Substitutions in a minibinder against a Lysobacter antitoxin protein

The target is an antitoxin Xre/MbcA/ParS-like toxin-binding domain-containing protein from Lysobacter.

Target sequence: MGSLTPSFQLHDVQSGDARFSSGALTLDTLRAVRNLKFAPEDLQRVLATDRDTVQRVLHHEQEVRPDSDMGAHALRLVRLNRALGDVFGAQHRVQEWLSTWHPELDGRPGDLIHTAVGLQRVLAHIESHAKDFAW

Starting binder: SWKEYYANLTAEEREEVIRELKEIYKSLYAILEYLKPIEKELDKRPDDEEARELAEIVNALLDKVEDMAKEVVEILEFLEAQQ

This is the structural model for those sequences.
């Protein structure tokens, strides 16, 4: 059980529709988990799935499919990680921002992103202000 | 243009390329699994300037390897969809 045995598995994409890759979404999801320091319990809440599924995803035993309910939640998490990286450039700056109280959000973003609703609030905030940080 | 190149492979060439790309992916994955615990351990020392600087380097390496892994996966999925 605790082994880090990778399981490479390609997801069958609909004929002519190469919009999203299950493999790429899974890799982006795990990058976001690492960058944003999600505990498995927090990831379970954000992906709206059960503990066993989260463990399989974290151990590369199950892919996150874009055309699933879990995949829709994962896409928002991936968008958040990308938006934070684009805005702040370095992970230590992202972490500083996440740990700071922000009156406009009425909280610390790092606390808020561990629920699906809070994550969406923070994502909307970052995306609506992205041009203000770009220059 | 990489799609044009890979779309024109014979069935035998496609099978061989798929095998080679899967081996490349396994190597990239092994690198990721090697580096992730190192970054996690360094993150436990936020007040240590040297640890913080090294963690940023490891994070940048992880990002590059993850980008390469995504490119490999996208090519593999394109090739698999042509079968």
């Amino acid at each position: 059980m605790g082994s880090l045995t990778p399981s490479f598995q390609l997801h069958d994409v609909q004929s002519g529709d190469a919009r999203f890759s299950s493999g790429a979404l899974t890799l982006d999801t795990l990058r976001a988990v690492r960058n944003l320091k999600f505990a498995p319990e927090d990831l379970q809440r954000v992906l709206a799935t059960d503990r066993d599924t989260v463990q399989r995803v974290l151990h590369h035993e199950q892919e996150v499919r874009p055309d699933s309910d879990m995949g829709a939640h994962a896409l928002r998490l991936v968008r958040l990680n990308r938006a934070l990286g684009d805005v702040f450039g370095a992970q230590h700056r992202v972490q500083e921002w996440l740990s700071t109280w922000h009156p406009e959000l009425d909280g610390r973003p790092g606390d808020l992103i561990h629920t699906a609703v809070g994550l969406q609030r923070v994502l909307a905030h970052i995306e609506s202000h992205a041009k203000d940080f770009a220059w | 243009s990489w799609k044009e190149y890979y779309a024109n492979l014979t069935a035998e060439e496609r099978e061989e390329v798929i095998r080679e790309l899967k081996e490349i992916y396994k190597s990239l994955y092994a690198i990721l699994e090697y580096l992730k615990p190192i970054e996690k351990e360094l993150d436990k020392r936020p007040d240590d300037e040297e640890a913080r600087e090294l963690a940023e380097i490891v994070n940048a390496l992880l990002d590059k390897v993850e980008d390469m892994a995504k490119e490999v996966v996208e090519i593999l999925e394109f090739l698999e969809a042509q079968q």

All structures and binding outcomes here are computed predictions rather than measurements.

The first candidate is E56D, in the binder's third helix, where Glu56 hydrogen bonds to the backbone and side chain of target His92. The predicted outcome for binding is an improvement. Asp56 keeps both bonds and also packs against His92, as does binder Arg52 in a shifted arrangement. The shorter acid may draw the partners closer. This candidate becomes the parent, the base for further substitutions.

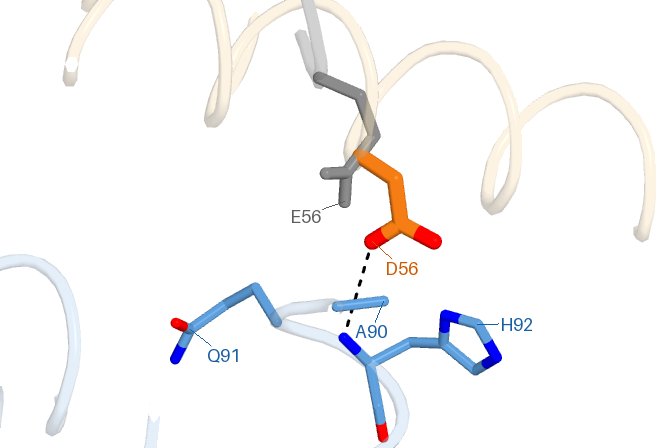
E56D beside target His92, with the old side chain in gray, the new one in orange and target residues in blue. These views use one predicted model apiece and draw its polar contacts as dashes; the text counts only contacts that most of the models share.

D56Q replaces the aspartate that now holds target His92. It likely makes a much looser binder than the parent. Gln56 keeps one hydrogen bond but loses the backbone bond and the packing. Since the equally long glutamate made both bonds, the missing charge may matter more than length. Asp56 stays.

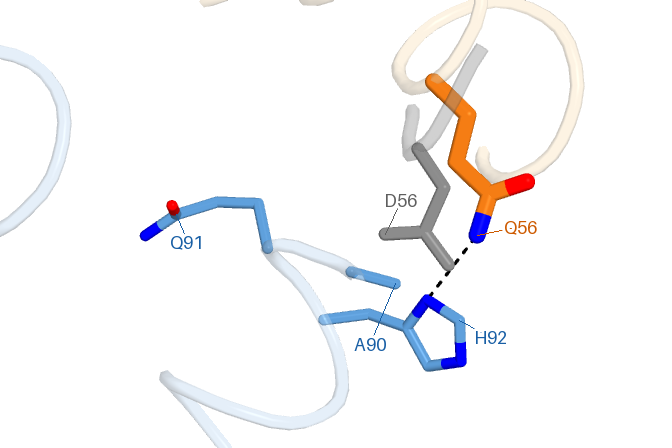
D56Q beside target Ala90, Gln91 and His92.

E66W changes a third-helix glutamate that forms salt bridges with target Arg31 and Arg34. The modelled complex is less stable. Trp66 packs against target Leu27, Leu30 and Arg31, but this apparently cannot make up for the lost charge pairing. Binder Asp56 and Asn59 also each lose a hydrogen bond.

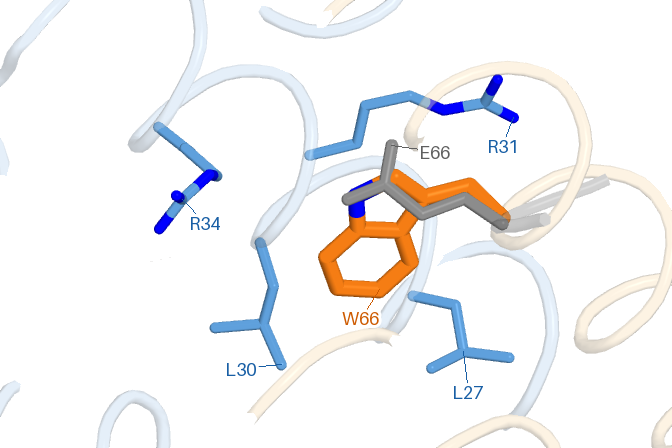
E66W with target Leu27, Leu30, Arg31 and Arg34.

E80R reverses a charge near the end of the third helix, where Glu80 only grazes target Phe8. The predicted interaction is weakened. Arg80 merely brushes target Leu10, and the contacts do not explain the decline.

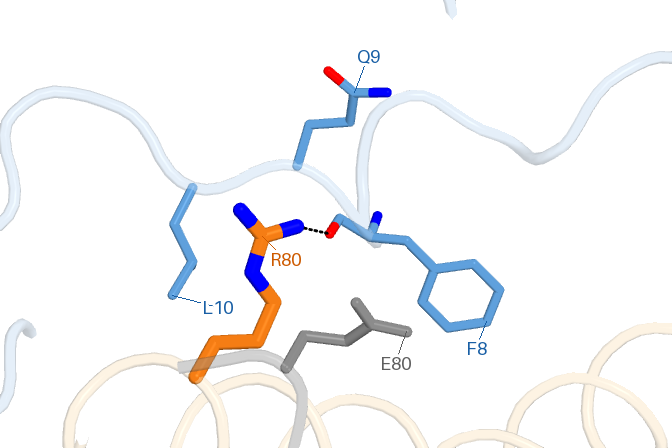
E80R near target Phe8 and Leu10.

V73I enlarges a binder valine that rests on target Gly23 and Leu27. In the prediction, this variant looks like a worse binder than the parent. Ile73 touches the same residues, but binder Asp63 loses a salt bridge to target Arg31 and binder Glu74 leaves target Ala24. The extra methyl group may disturb a close fit between the helices.

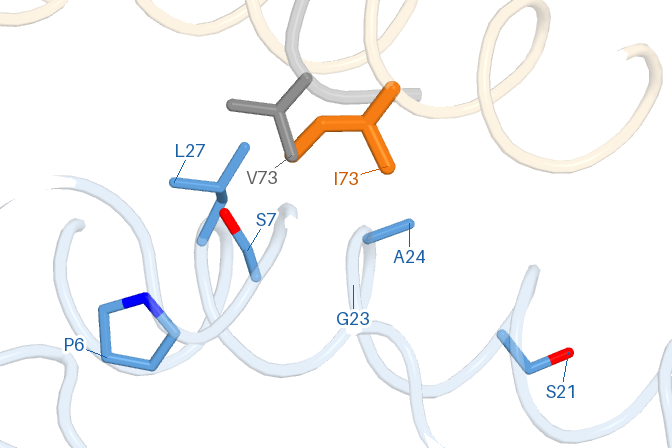
V73I with target Gly23, Ala24 and Leu27.

K70I replaces a third-helix lysine that lies across target Ala24, Leu27 and Asp28, pairing with Asp28 while sitting near the positive Arg31. The substitution is expected to strengthen binding. The binder repositions, and Ile70 packs on the same three residues. Nonpolar contact and relief from repulsion by Arg31 probably outweigh the lost salt bridge. This is the new parent.

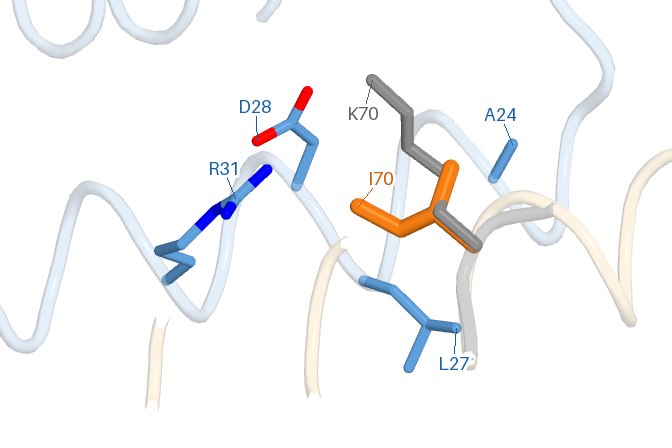
K70I with target Ala24, Leu27, Asp28 and Arg31, the old binder superimposed on the new arrangement.

K36G and D63G come together. Binder Lys36, in the second helix, lies against the like-charged target Arg34, while binder Asp63 has a salt bridge and a backbone hydrogen bond with target Arg31. The predicted outcome is essentially no change. Gly36 makes no lasting contact, and Gly63 keeps only the backbone bond. Losing a repulsion may offset losing an attraction, or neither may matter much. The parent stays.

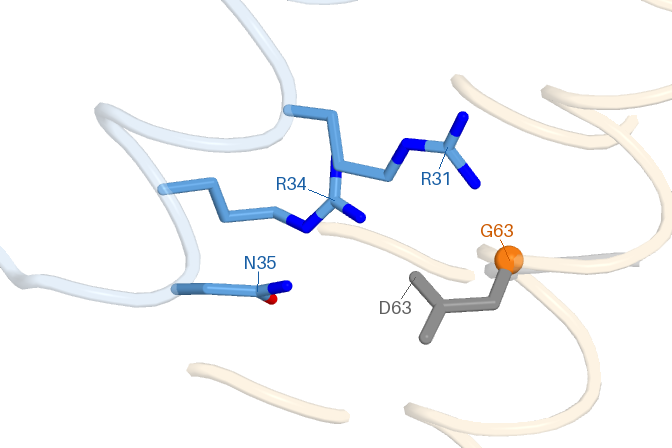
D63G with target Arg31, Arg34 and Asn35.

The next candidate combines Y29L and E66L. Binder Tyr29 has no consistent target contact, and Glu66 now packs on target Arg31 and pairs with Arg34. The pair likely makes a looser binder. Leu29 stays out of contact, while Leu66 packs on target Leu27 and Arg31 as the binder moves. The lost salt bridge is a plausible cause, as with tryptophan, though Y29L may contribute.

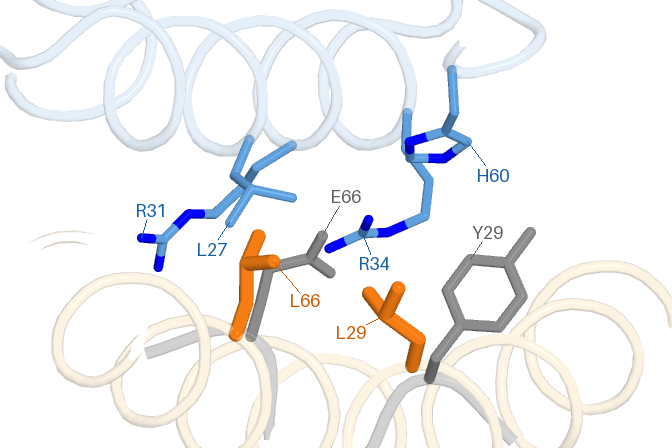
E66L and Y29L with target Leu27, Arg31, Arg34 and His60.

With E74R, at a third-helix glutamate touching target Ala24, the modelled complex is about as stable as before. Arg74 also reaches target Asp17 in an adjusted arrangement, but forms no salt bridge with it, which may be why the new charge brings no gain. The parent is kept.

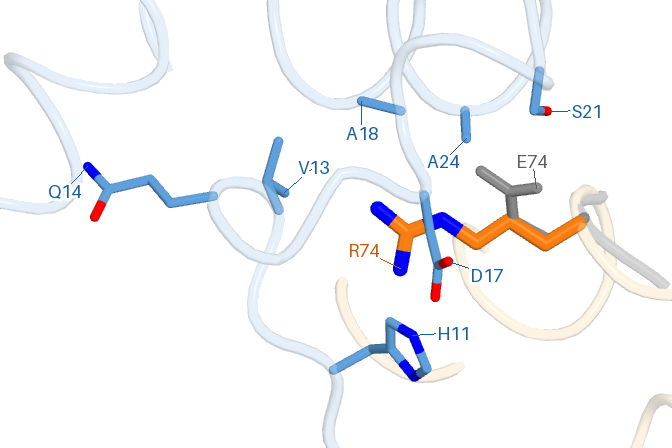
E74R with target Val13, Asp17 and Ala24.

E66Q and E71I remove two third-helix acids: Glu66, the partner of target Arg34, and Glu71, which skims the target from Pro6 to His11. The predicted interaction is severely undermined. The binder shifts, Ile71 finds no lasting contact, and Gln66 trades the salt bridge for a hydrogen bond to the backbone of target Leu27. The charge at 66 again seems important, although the two effects cannot be separated.

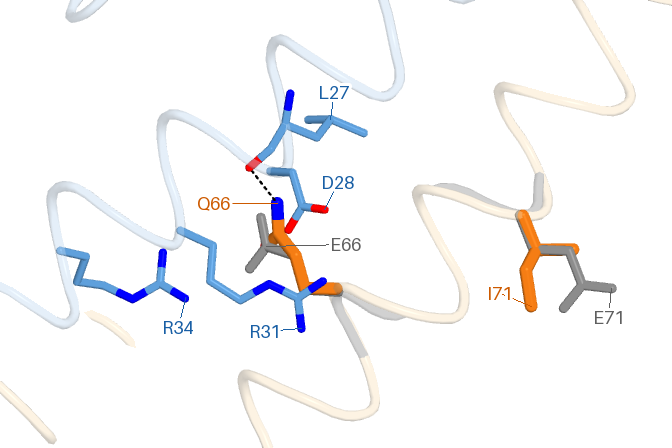
E66Q and E71I, with target Leu27, Arg31 and Arg34 drawn and the old binder overlaid on the new arrangement.

I70D and V73K put charges in place of the binder residues covering target Gly23, Ala24, Leu27 and Asp28. This variant looks like a far worse binder in the prediction, which finds no reliable way to dock it. Burying charges on this mostly nonpolar patch is probably costly, and Asp70 could also repel target Asp28.

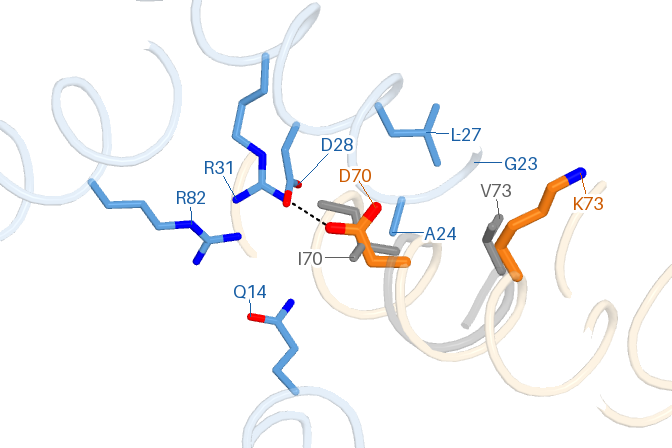
I70D and V73K with target Gly23, Ala24, Leu27 and Asp28.

E71F changes the binder glutamate that lightly touches the target's N-terminal segment. It is expected to leave binding about unchanged. Phe71 packs against target Phe8, Asp12 and Val13, so added contact here seems to be worth little. It is not carried forward.

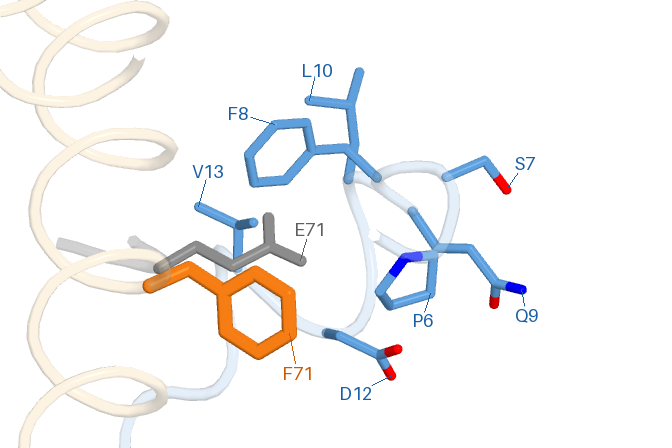
E71F with target Phe8, Asp12 and Val13.

A69V and E74Y enlarge binder Ala69, which grazes target Leu27, and binder Glu74, which touches target Ala24. The predicted outcome is a decline. Val69 still hardly meets Leu27. Tyr74 spreads over target Val13, Asp17, Ala18, Ser21 and Ala24, and hydrogen bonds to the target backbone, but binder Val73 loses Leu27. Either bulkier residue could be prying that contact apart.

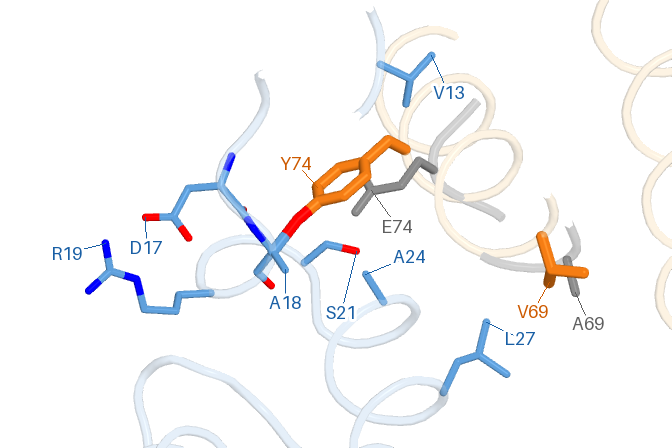
E74Y and A69V with target Val13, Asp17, Ala18, Ala24 and Leu27.

D63N and E74M replace the binder acids that meet target Arg31 and Ala24, respectively. Together they likely make a tighter binder than the parent. Asn63 gives up the salt bridge, keeps the backbone bond to Arg31 and adds a hydrogen bond to target Asn35. Met74 packs on target Val13, Asp17, Ala18 and Ala24, where a flexible nonpolar chain may fit without strain. Either substitution could be responsible, and both pass into the new parent.

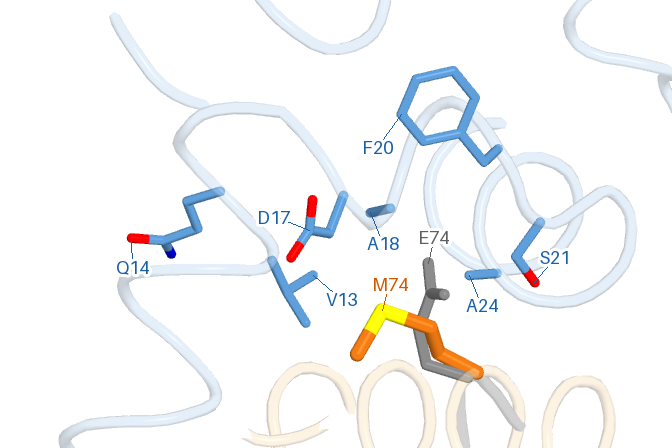
E74M with target Val13, Asp17, Ala18 and Ala24.

Y6Q and K36W alter first-helix Tyr6, which rests on target Leu4, and second-helix Lys36, which lies against target Arg34. The modelled complex is less stable. Trp36 still touches Arg34, but Gln6 loses contact. The binder also moves, separating its Asn63 from target Asn35 and its Val73 from target Leu27. The missing aromatic packing or the added bulk could be the cause.

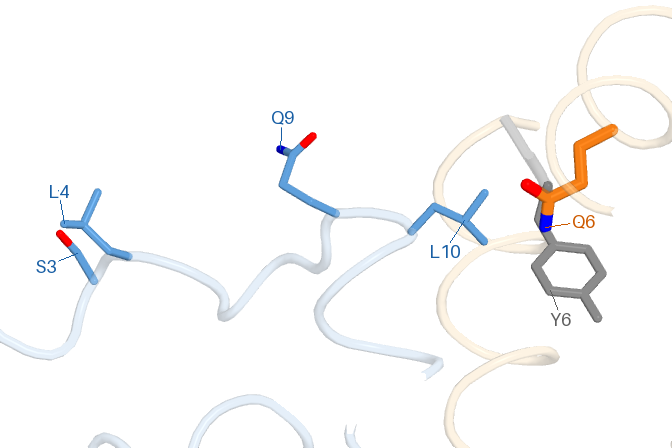
Y6Q near target Ser3 and Leu4.

E39Q neutralizes a second-helix glutamate that forms a salt bridge with target Arg34. The predicted interaction is greatly weakened, and no dependable bound arrangement emerges. Glutamine has nearly the same shape, which points to the negative charge as the essential feature.

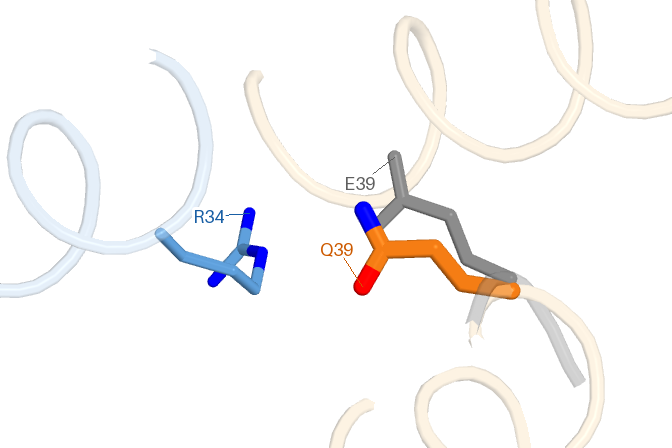
E39Q and target Arg34, with the variant placed on the parent's arrangement.

E66R reverses the charge of the binder glutamate that touches target Arg31 and pairs with Arg34. By prediction, the variant looks far worse than the parent and has no convincing placement. A third arginine beside those two would probably repel them, consistent with the decline in every candidate lacking Glu66.

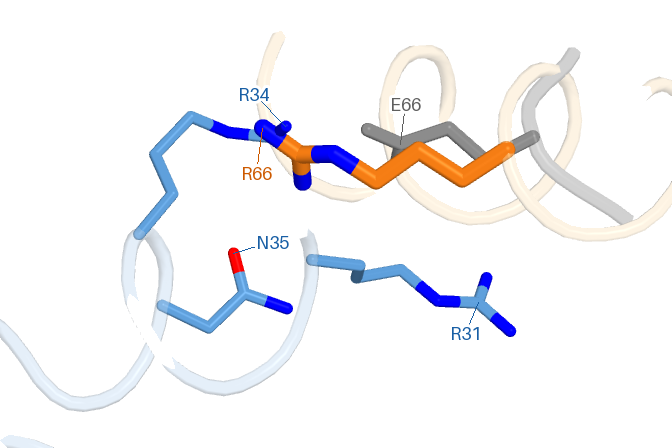
E66R with target Arg31, Arg34 and Asn35, the variant placed on the parent's arrangement.

E39K puts a lysine in place of the binder's other acidic partner for target Arg34. It is expected to weaken binding sharply. The complex again cannot be modelled with confidence. Repulsion may contribute, but the glutamine result suggests that losing the acid is enough.

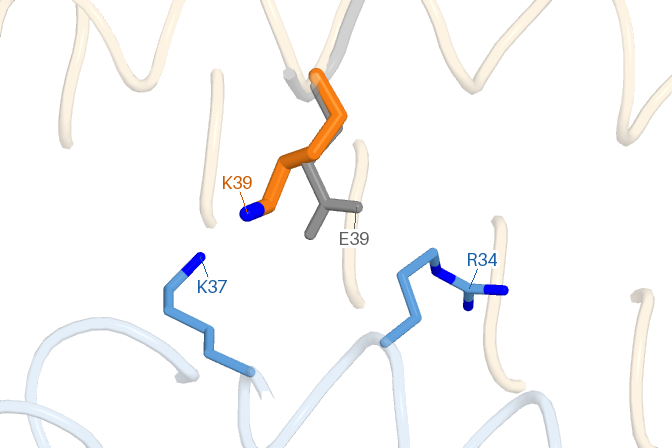
E39K with target Arg34 and Lys37, the variant placed on the parent's arrangement.

The best design carries E56D, D63N, K70I and E74M. It is predicted to bind far better than the starting binder, with a confidently modelled interface.

Final binder: SWKEYYANLTAEEREEVIRELKEIYKSLYAILEYLKPIEKELDKRPDDEEARELADIVNALLNKVEDMAIEVVMILEFLEAQQ

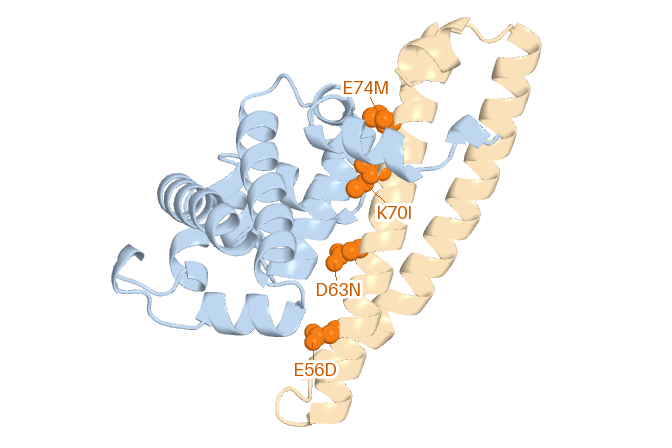
The final complex, with the target in pale blue, the binder in pale orange and side chains that differ from the start as orange spheres.

Against this target, the predictions favor glutamates at binder positions 39 and 66, both paired with target Arg34, and a short acid at 56 for target His92. They favor nonpolar side chains over target Gly23, Ala24 and Leu27, with isoleucine at binder position 70 and valine rather than isoleucine at 73. Asn63 and Met74 are favored as a pair, reaching target Asn35 and the patch around Val13 and Ala18. Binder Tyr6 may be worth keeping against target Leu4.

The predictions argue against neutralizing or reversing the acids that face target Arg34, placing charges at binder positions 70 and 73 together, and using arginine at 80. Extra contact alone, as with Phe71 or Arg74 on the binder, brings no predicted gain.